Designing a minibinder for ethanolamine-phosphate cytidylyltransferase

The target is ethanolamine-phosphate cytidylyltransferase from the Burkholderia cepacia complex.

Target sequence: MRLVGYLSDTFDLFHVGHLNILRYAKEHCDYLVVGVATDELIHKTSGMHPVIPFNERLEIVRSVRSVDSAIADATGDWIDAWGVLQFDCLFDRAANVVSSAEKLGAGIAIPDVEVVHLKPLPTTSSASLRDTLESINRLARDVCFDVDPASLAIRRALQ

Starting binder sequence: SDAPYRPFVESVRPIEPDVDEKEAIEFFKKYLKENGLSEEAANDPDVINAAQREFLVYLAEKRKQ

All structures and binding effects described here are predicted by computer rather than measured in a laboratory.

The first step is R53Q, in the binder's fourth helix, where R53 forms a salt bridge with target D88 and a hydrogen bond to the backbone of target Q86. Is the prediction a gain, a loss or no change in binding? A loss. The variant cannot be placed reliably on the target, perhaps because glutamine lacks arginine's reach. The starting design remains the incumbent, the best so far and the base for the next mutation.

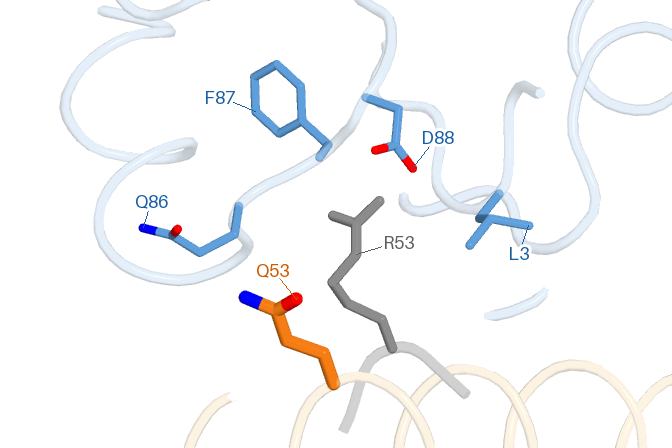
R53Q is overlaid on the earlier pose, with the old side chain gray, the new one orange and target residues, including Q86 and D88, blue. Each close-up shows one of several predicted models, with close polar atoms joined by dashes; only those that persist from model to model count as bonds in the text.

E16K reverses the charge of a binder loop residue that rests against target Y31 and hydrogen bonds to it. Is this likely to make the binder stickier? No, likely less sticky. No dependable binding arrangement emerges, plausibly because lysine cannot accept a hydrogen bond from the tyrosine hydroxyl. E16 stays.

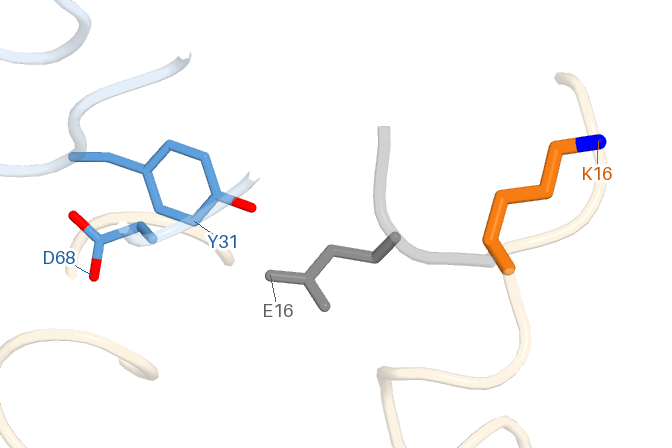
E16K is overlaid on the earlier pose beside target Y31 and D68.

A60R enlarges a fourth-helix alanine that only grazes target K26, D30, Y31 and D68. Does predicted binding drop? Yes, it drops. The variant's placement is uncertain, so the cause is unclear, and the incumbent keeps A60.

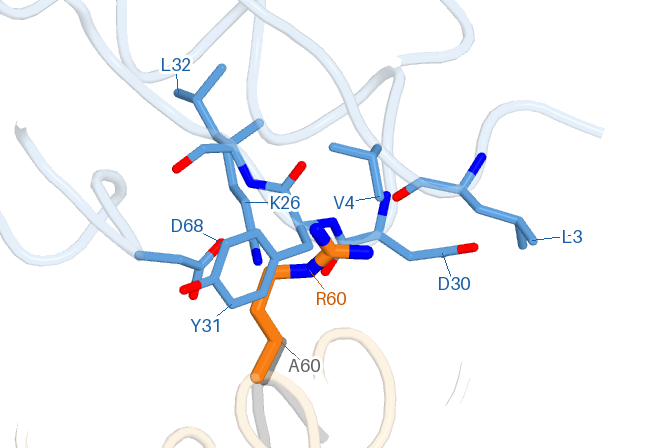
A60R is overlaid on the earlier pose near target K26, D30, Y31 and D68.

The next step pairs I25V, at a second-helix position with no lasting target contact, with Q52R, at a fourth-helix position that brushes target L85. Is the pair a help, a hindrance or neither for predicted binding? A large help. Binder R52 hydrogen bonds to the backbone of target L85 and lies against Q86, while binder I15 and R53 gain contacts with target V33 and R2, respectively. V25 stays out of the interface, which makes R52 the likelier contributor, though this step does not separate them. Both mutations enter the incumbent.

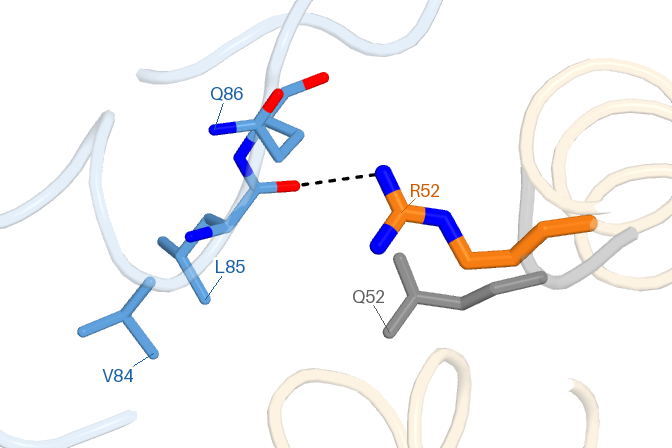
Q52R appears with target V84, L85 and Q86.

R53N shortens the binder arginine that now leans on target R2 and pairs with target D88. How does predicted affinity change? It falls sharply. The model finds no convincing complex, suggesting that this version of the binder depends on arginine's reach or charge. R53 stays.

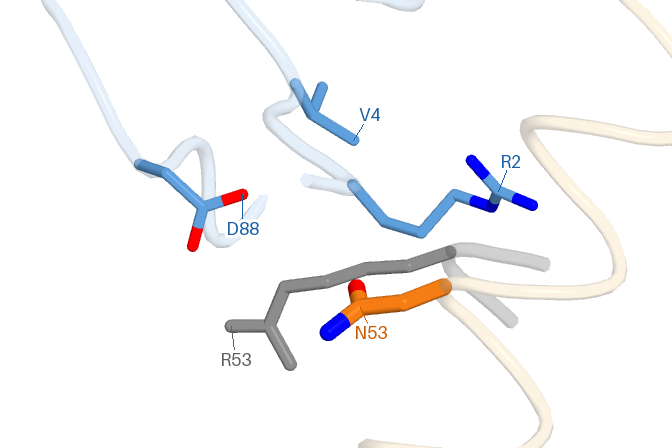
R53N is overlaid on the earlier pose near target R2, V4 and D88.

A60R returns together with K64S. Binder A60 now sits against target Y31, and binder K64 lies near the similarly charged target K26. Should we expect a gain, a loss or no change? Essentially no change in predicted binding. R60 touches target Y31 and forms a salt bridge with D68, while S64 makes no stable contact. Yet R60 brings its own positive charge near target K26, so one repulsion may simply replace another. Neither mutation is kept.

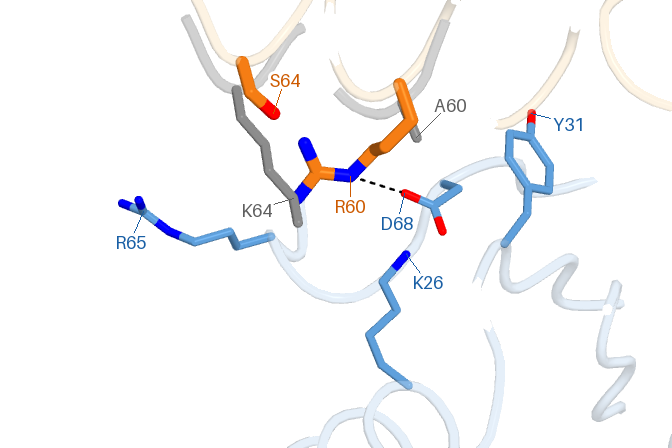
A60R and K64S appear with target K26, Y31, R65 and D68.

R52V replaces the binder arginine that bonds to the backbone of target L85 and rests on Q86. Is the binder likely to become stickier? No, likely far less sticky. It has no well-defined position on the target. Valine's short side chain cannot donate a hydrogen bond, which probably costs the binder an anchor, and R52 is retained.

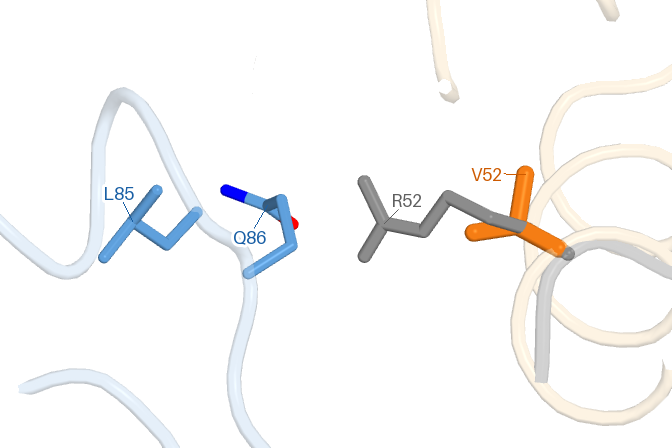
R52V is overlaid on the earlier pose beside target L85 and Q86.

V57M lengthens a fourth-helix side chain nestled against target R2 and D30. Does computed binding drop? Yes, it drops. M57 keeps both neighbors and adds target Y31, and binder R52 gains a bond to the backbone of target V84. However, binder I15 loses target V33 and binder R53 loses target R2. The longer side chain may nudge the rest of the interface out of place, so V57 stays.

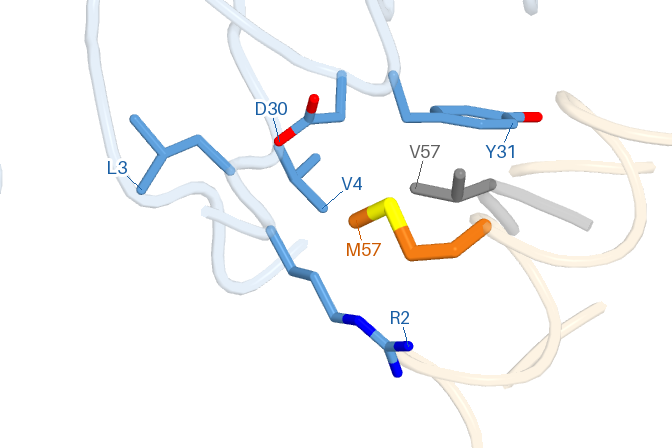
V57M appears with target residues including R2, D30 and Y31.

P7R changes a proline in the binder's first helix that has no persistent contact with the target. What is your verdict: a help, a hindrance or neither? A help to predicted binding, and P7R joins the incumbent. R7 has no persistent contact either, so the contacts do not explain the gain. Replacing proline might steady the helix, but that is conjecture.

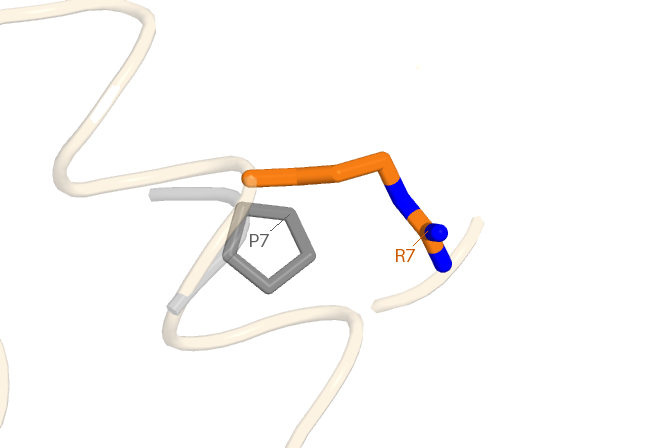
P7R appears with no target residue close enough to draw.

R52N shortens the binder arginine that now hydrogen bonds to the backbones of both target L85 and Q86. What happens to predicted affinity? It falls. N52 has no steady hold on the target, presumably because it is too short. Binder R53 gains contact with target V4 and a bond to the Q86 backbone but stops packing against D88, and binder R63 bonds to the backbone of target D68. These shifts apparently fail to compensate, and R52 remains.

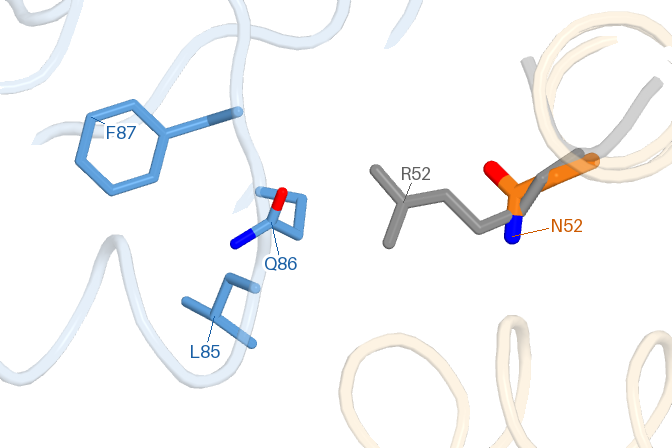
R52N appears with target L85, Q86 and F87.

R53N comes up again, on an incumbent whose R53 lies against target R2 and D88 and forms a salt bridge with the latter. Gain, loss or no change? A predicted gain, and the mutation is carried forward. N53 hydrogen bonds to target D88 and the backbone of R2, and tucks against R2 and V4, a close fit that may outweigh the lost salt bridge. The same mutation was strongly disfavored earlier, on a binder differing only at position 7. The contacts do not show how that difference acts, but a mutation's effect can depend on the sequence around it.

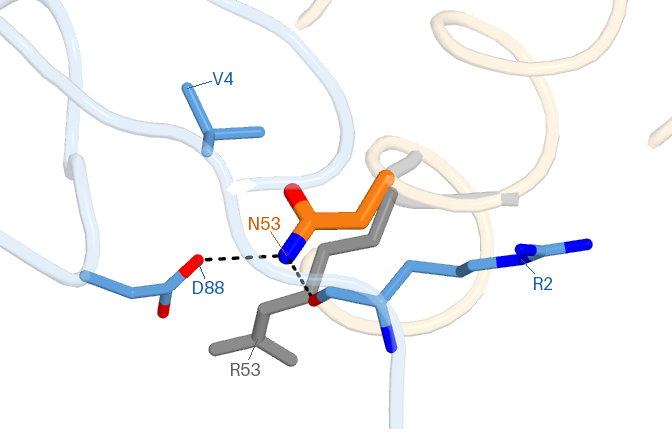
R53N appears with target R2, V4 and D88.

V57E puts an acid in place of the binder valine touching target R2 and D30. Is this likely to make the binder stickier? No, likely much less sticky. No trustworthy bound structure results. Although glutamate could in principle pair with target R2, repulsion from D30 or poor room for a longer side chain may dominate. V57 is kept.

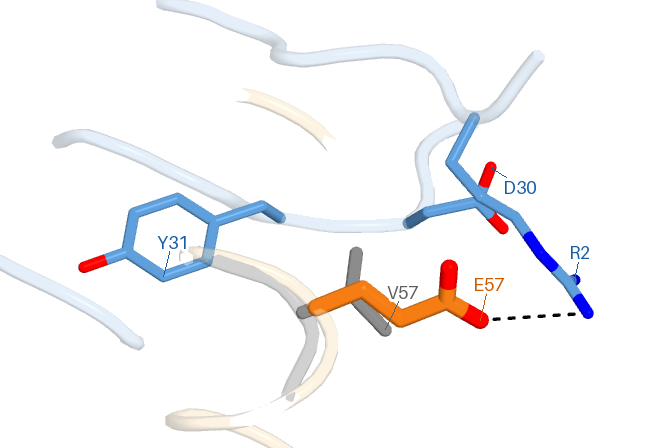
V57E appears with target R2, D30 and Y31.

R52N is now tried with N53 in place, again removing the arginine bonded to the backbones of target L85 and Q86. Does modelled binding drop? Yes, it drops steeply. The variant settles into no clear position, suggesting that the new bonds from binder N53 cannot stand in for those of its neighbor. The incumbent is unchanged.

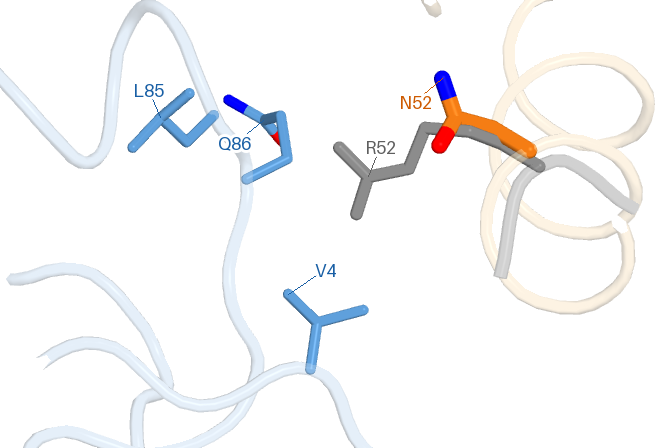
R52N appears with target V4, L85 and Q86.

R52K and R63Q replace two fourth-helix arginines that bond to the target backbone, the first at L85 and Q86 and the second at D68. Are they a help, a hindrance or neither? A hindrance to predicted binding. K52 keeps only the bond to target L85, Q63 has no lasting contact, and binder I15 picks up target L85. Lysine may be less able to bridge neighboring carbonyls than arginine's broad tip, but either mutation could account for the decline. Both are discarded.

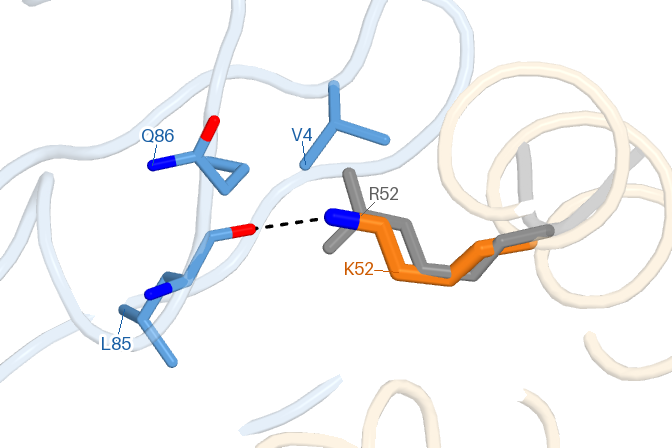
R52K appears with target V4, L85 and Q86.

E16I puts a hydrophobic residue in the binder loop, where glutamate hydrogen bonds to target Y31. How does predicted affinity respond? It falls a long way. I16 only skims target Y31 and S69. Its side chain cannot make the hydrogen bond and seems to offer little packing in return, so E16 stays.

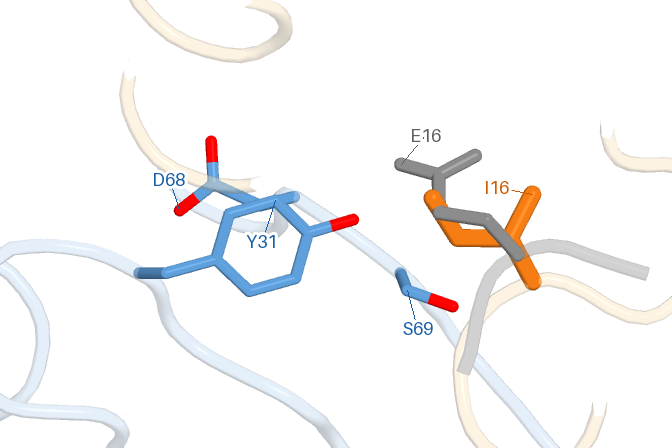
E16I appears with target Y31, D68 and S69.

E16D shortens that same partner of target Y31, while E61Q neutralizes a fourth-helix residue with no regular target contact. Is the forecast a gain, a loss or no change? A large loss in predicted binding. D16 still bonds to target Y31, and Q61 remains unengaged. Binder I15 and P17 gain contacts with target L85 and I71, respectively, but binder N53 loses its hold on target R2 and V4. A shorter acid may keep its bond only by shifting the binder, although E61Q could also contribute. Neither is adopted.

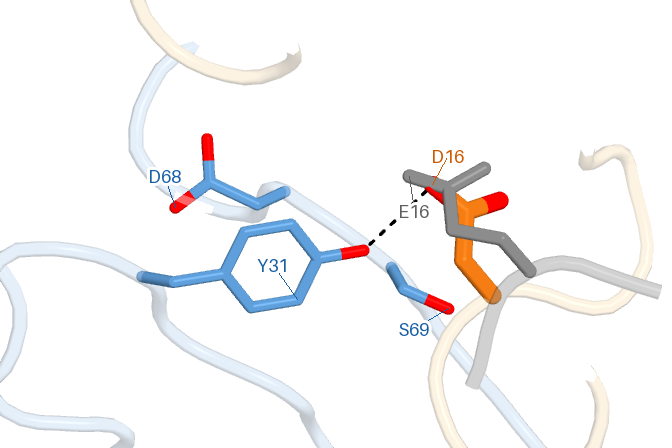
E16D appears with target Y31, D68 and S69.

I15L and E16I change adjacent binder residues. I15, in the first helix, fits against target Y31 and V33 and makes a backbone hydrogen bond to S69, while E16 bonds to target Y31. Is the pair likely to make the binder stickier? No, likely far less sticky. L15 keeps target V33 and S69 but trades Y31 for L85, and I16 hardly reaches Y31. A looser grip on that tyrosine is the probable cause. Since E16I alone is already costly, leucine's own effect is unresolved, and both are rejected.

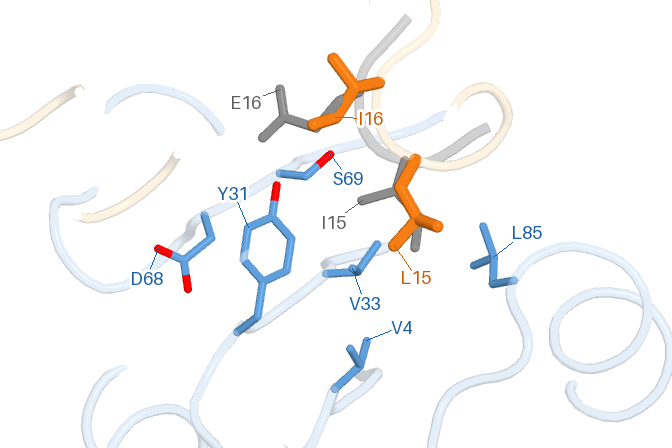
I15L and E16I appear with target residues including Y31, V33, S69 and L85.

R52T and V57Y both fall in the binder's fourth helix, where R52 bonds to the backbones of target L85 and Q86 and V57 sits against target R2 and D30. Does predicted binding drop? Yes, it drops heavily. Where the variant would sit on the target is left in doubt. Threonine is probably too short to make arginine's bonds, and tyrosine may be too bulky for valine's place, but this step cannot tell the two effects apart. The incumbent keeps R52 and V57.

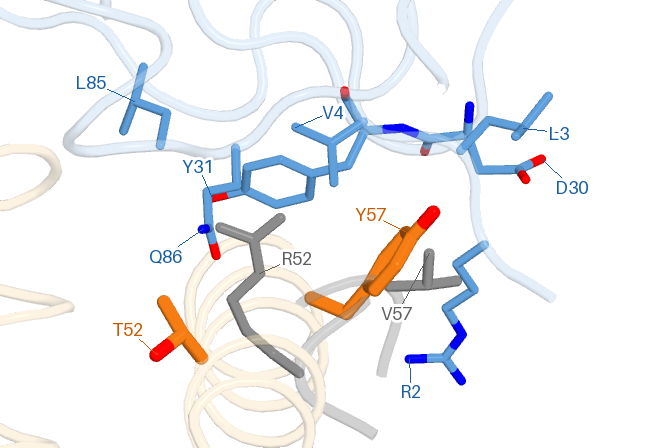
R52T and V57Y appear with target residues including R2, D30, L85 and Q86.

The best design overall is the incumbent carrying P7R, I25V, Q52R and R53N. It is predicted to bind far better than the starting design, and its interface is modelled with confidence.

Final binder sequence: SDAPYRRFVESVRPIEPDVDEKEAVEFFKKYLKENGLSEEAANDPDVINAARNEFLVYLAEKRKQ

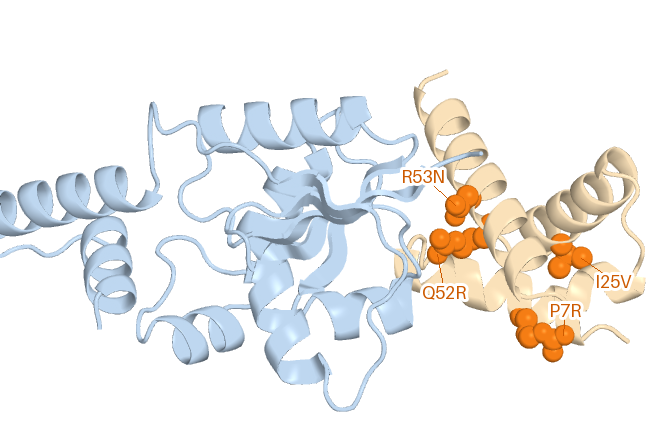
The whole final complex shows the target in pale blue, the binder in pale orange and the side chains changed by P7R, I25V, Q52R and R53N as orange spheres.

For this target, the predictions favor a binder whose fourth helix offers hydrogen bonds to exposed backbone. Arginine is preferred at binder position 52, where it spans target L85 and Q86. At position 53, asparagine fits among target R2, V4 and D88, but it beats arginine only once binder R7 is present. Compact valine suits position 57, against target R2 and D30. Along the same helix, binder E54 pairs with target R2, binder L56 and A60 lie against target Y31, and binder R63 bonds to the backbone of target D68, though their individual worth is less certain.

The predictions also favor a grip on target Y31 from the first helix and its loop, with glutamate at binder position 16 supplying a hydrogen bond and hydrophobic I15 covering target Y31 and V33, next to binder P14 on target V84. They disfavor short side chains at position 52, longer or acidic ones at 57, and basic or hydrophobic ones at 16. Even a substitution that preserves its local contacts can lower predicted binding when contacts elsewhere give way.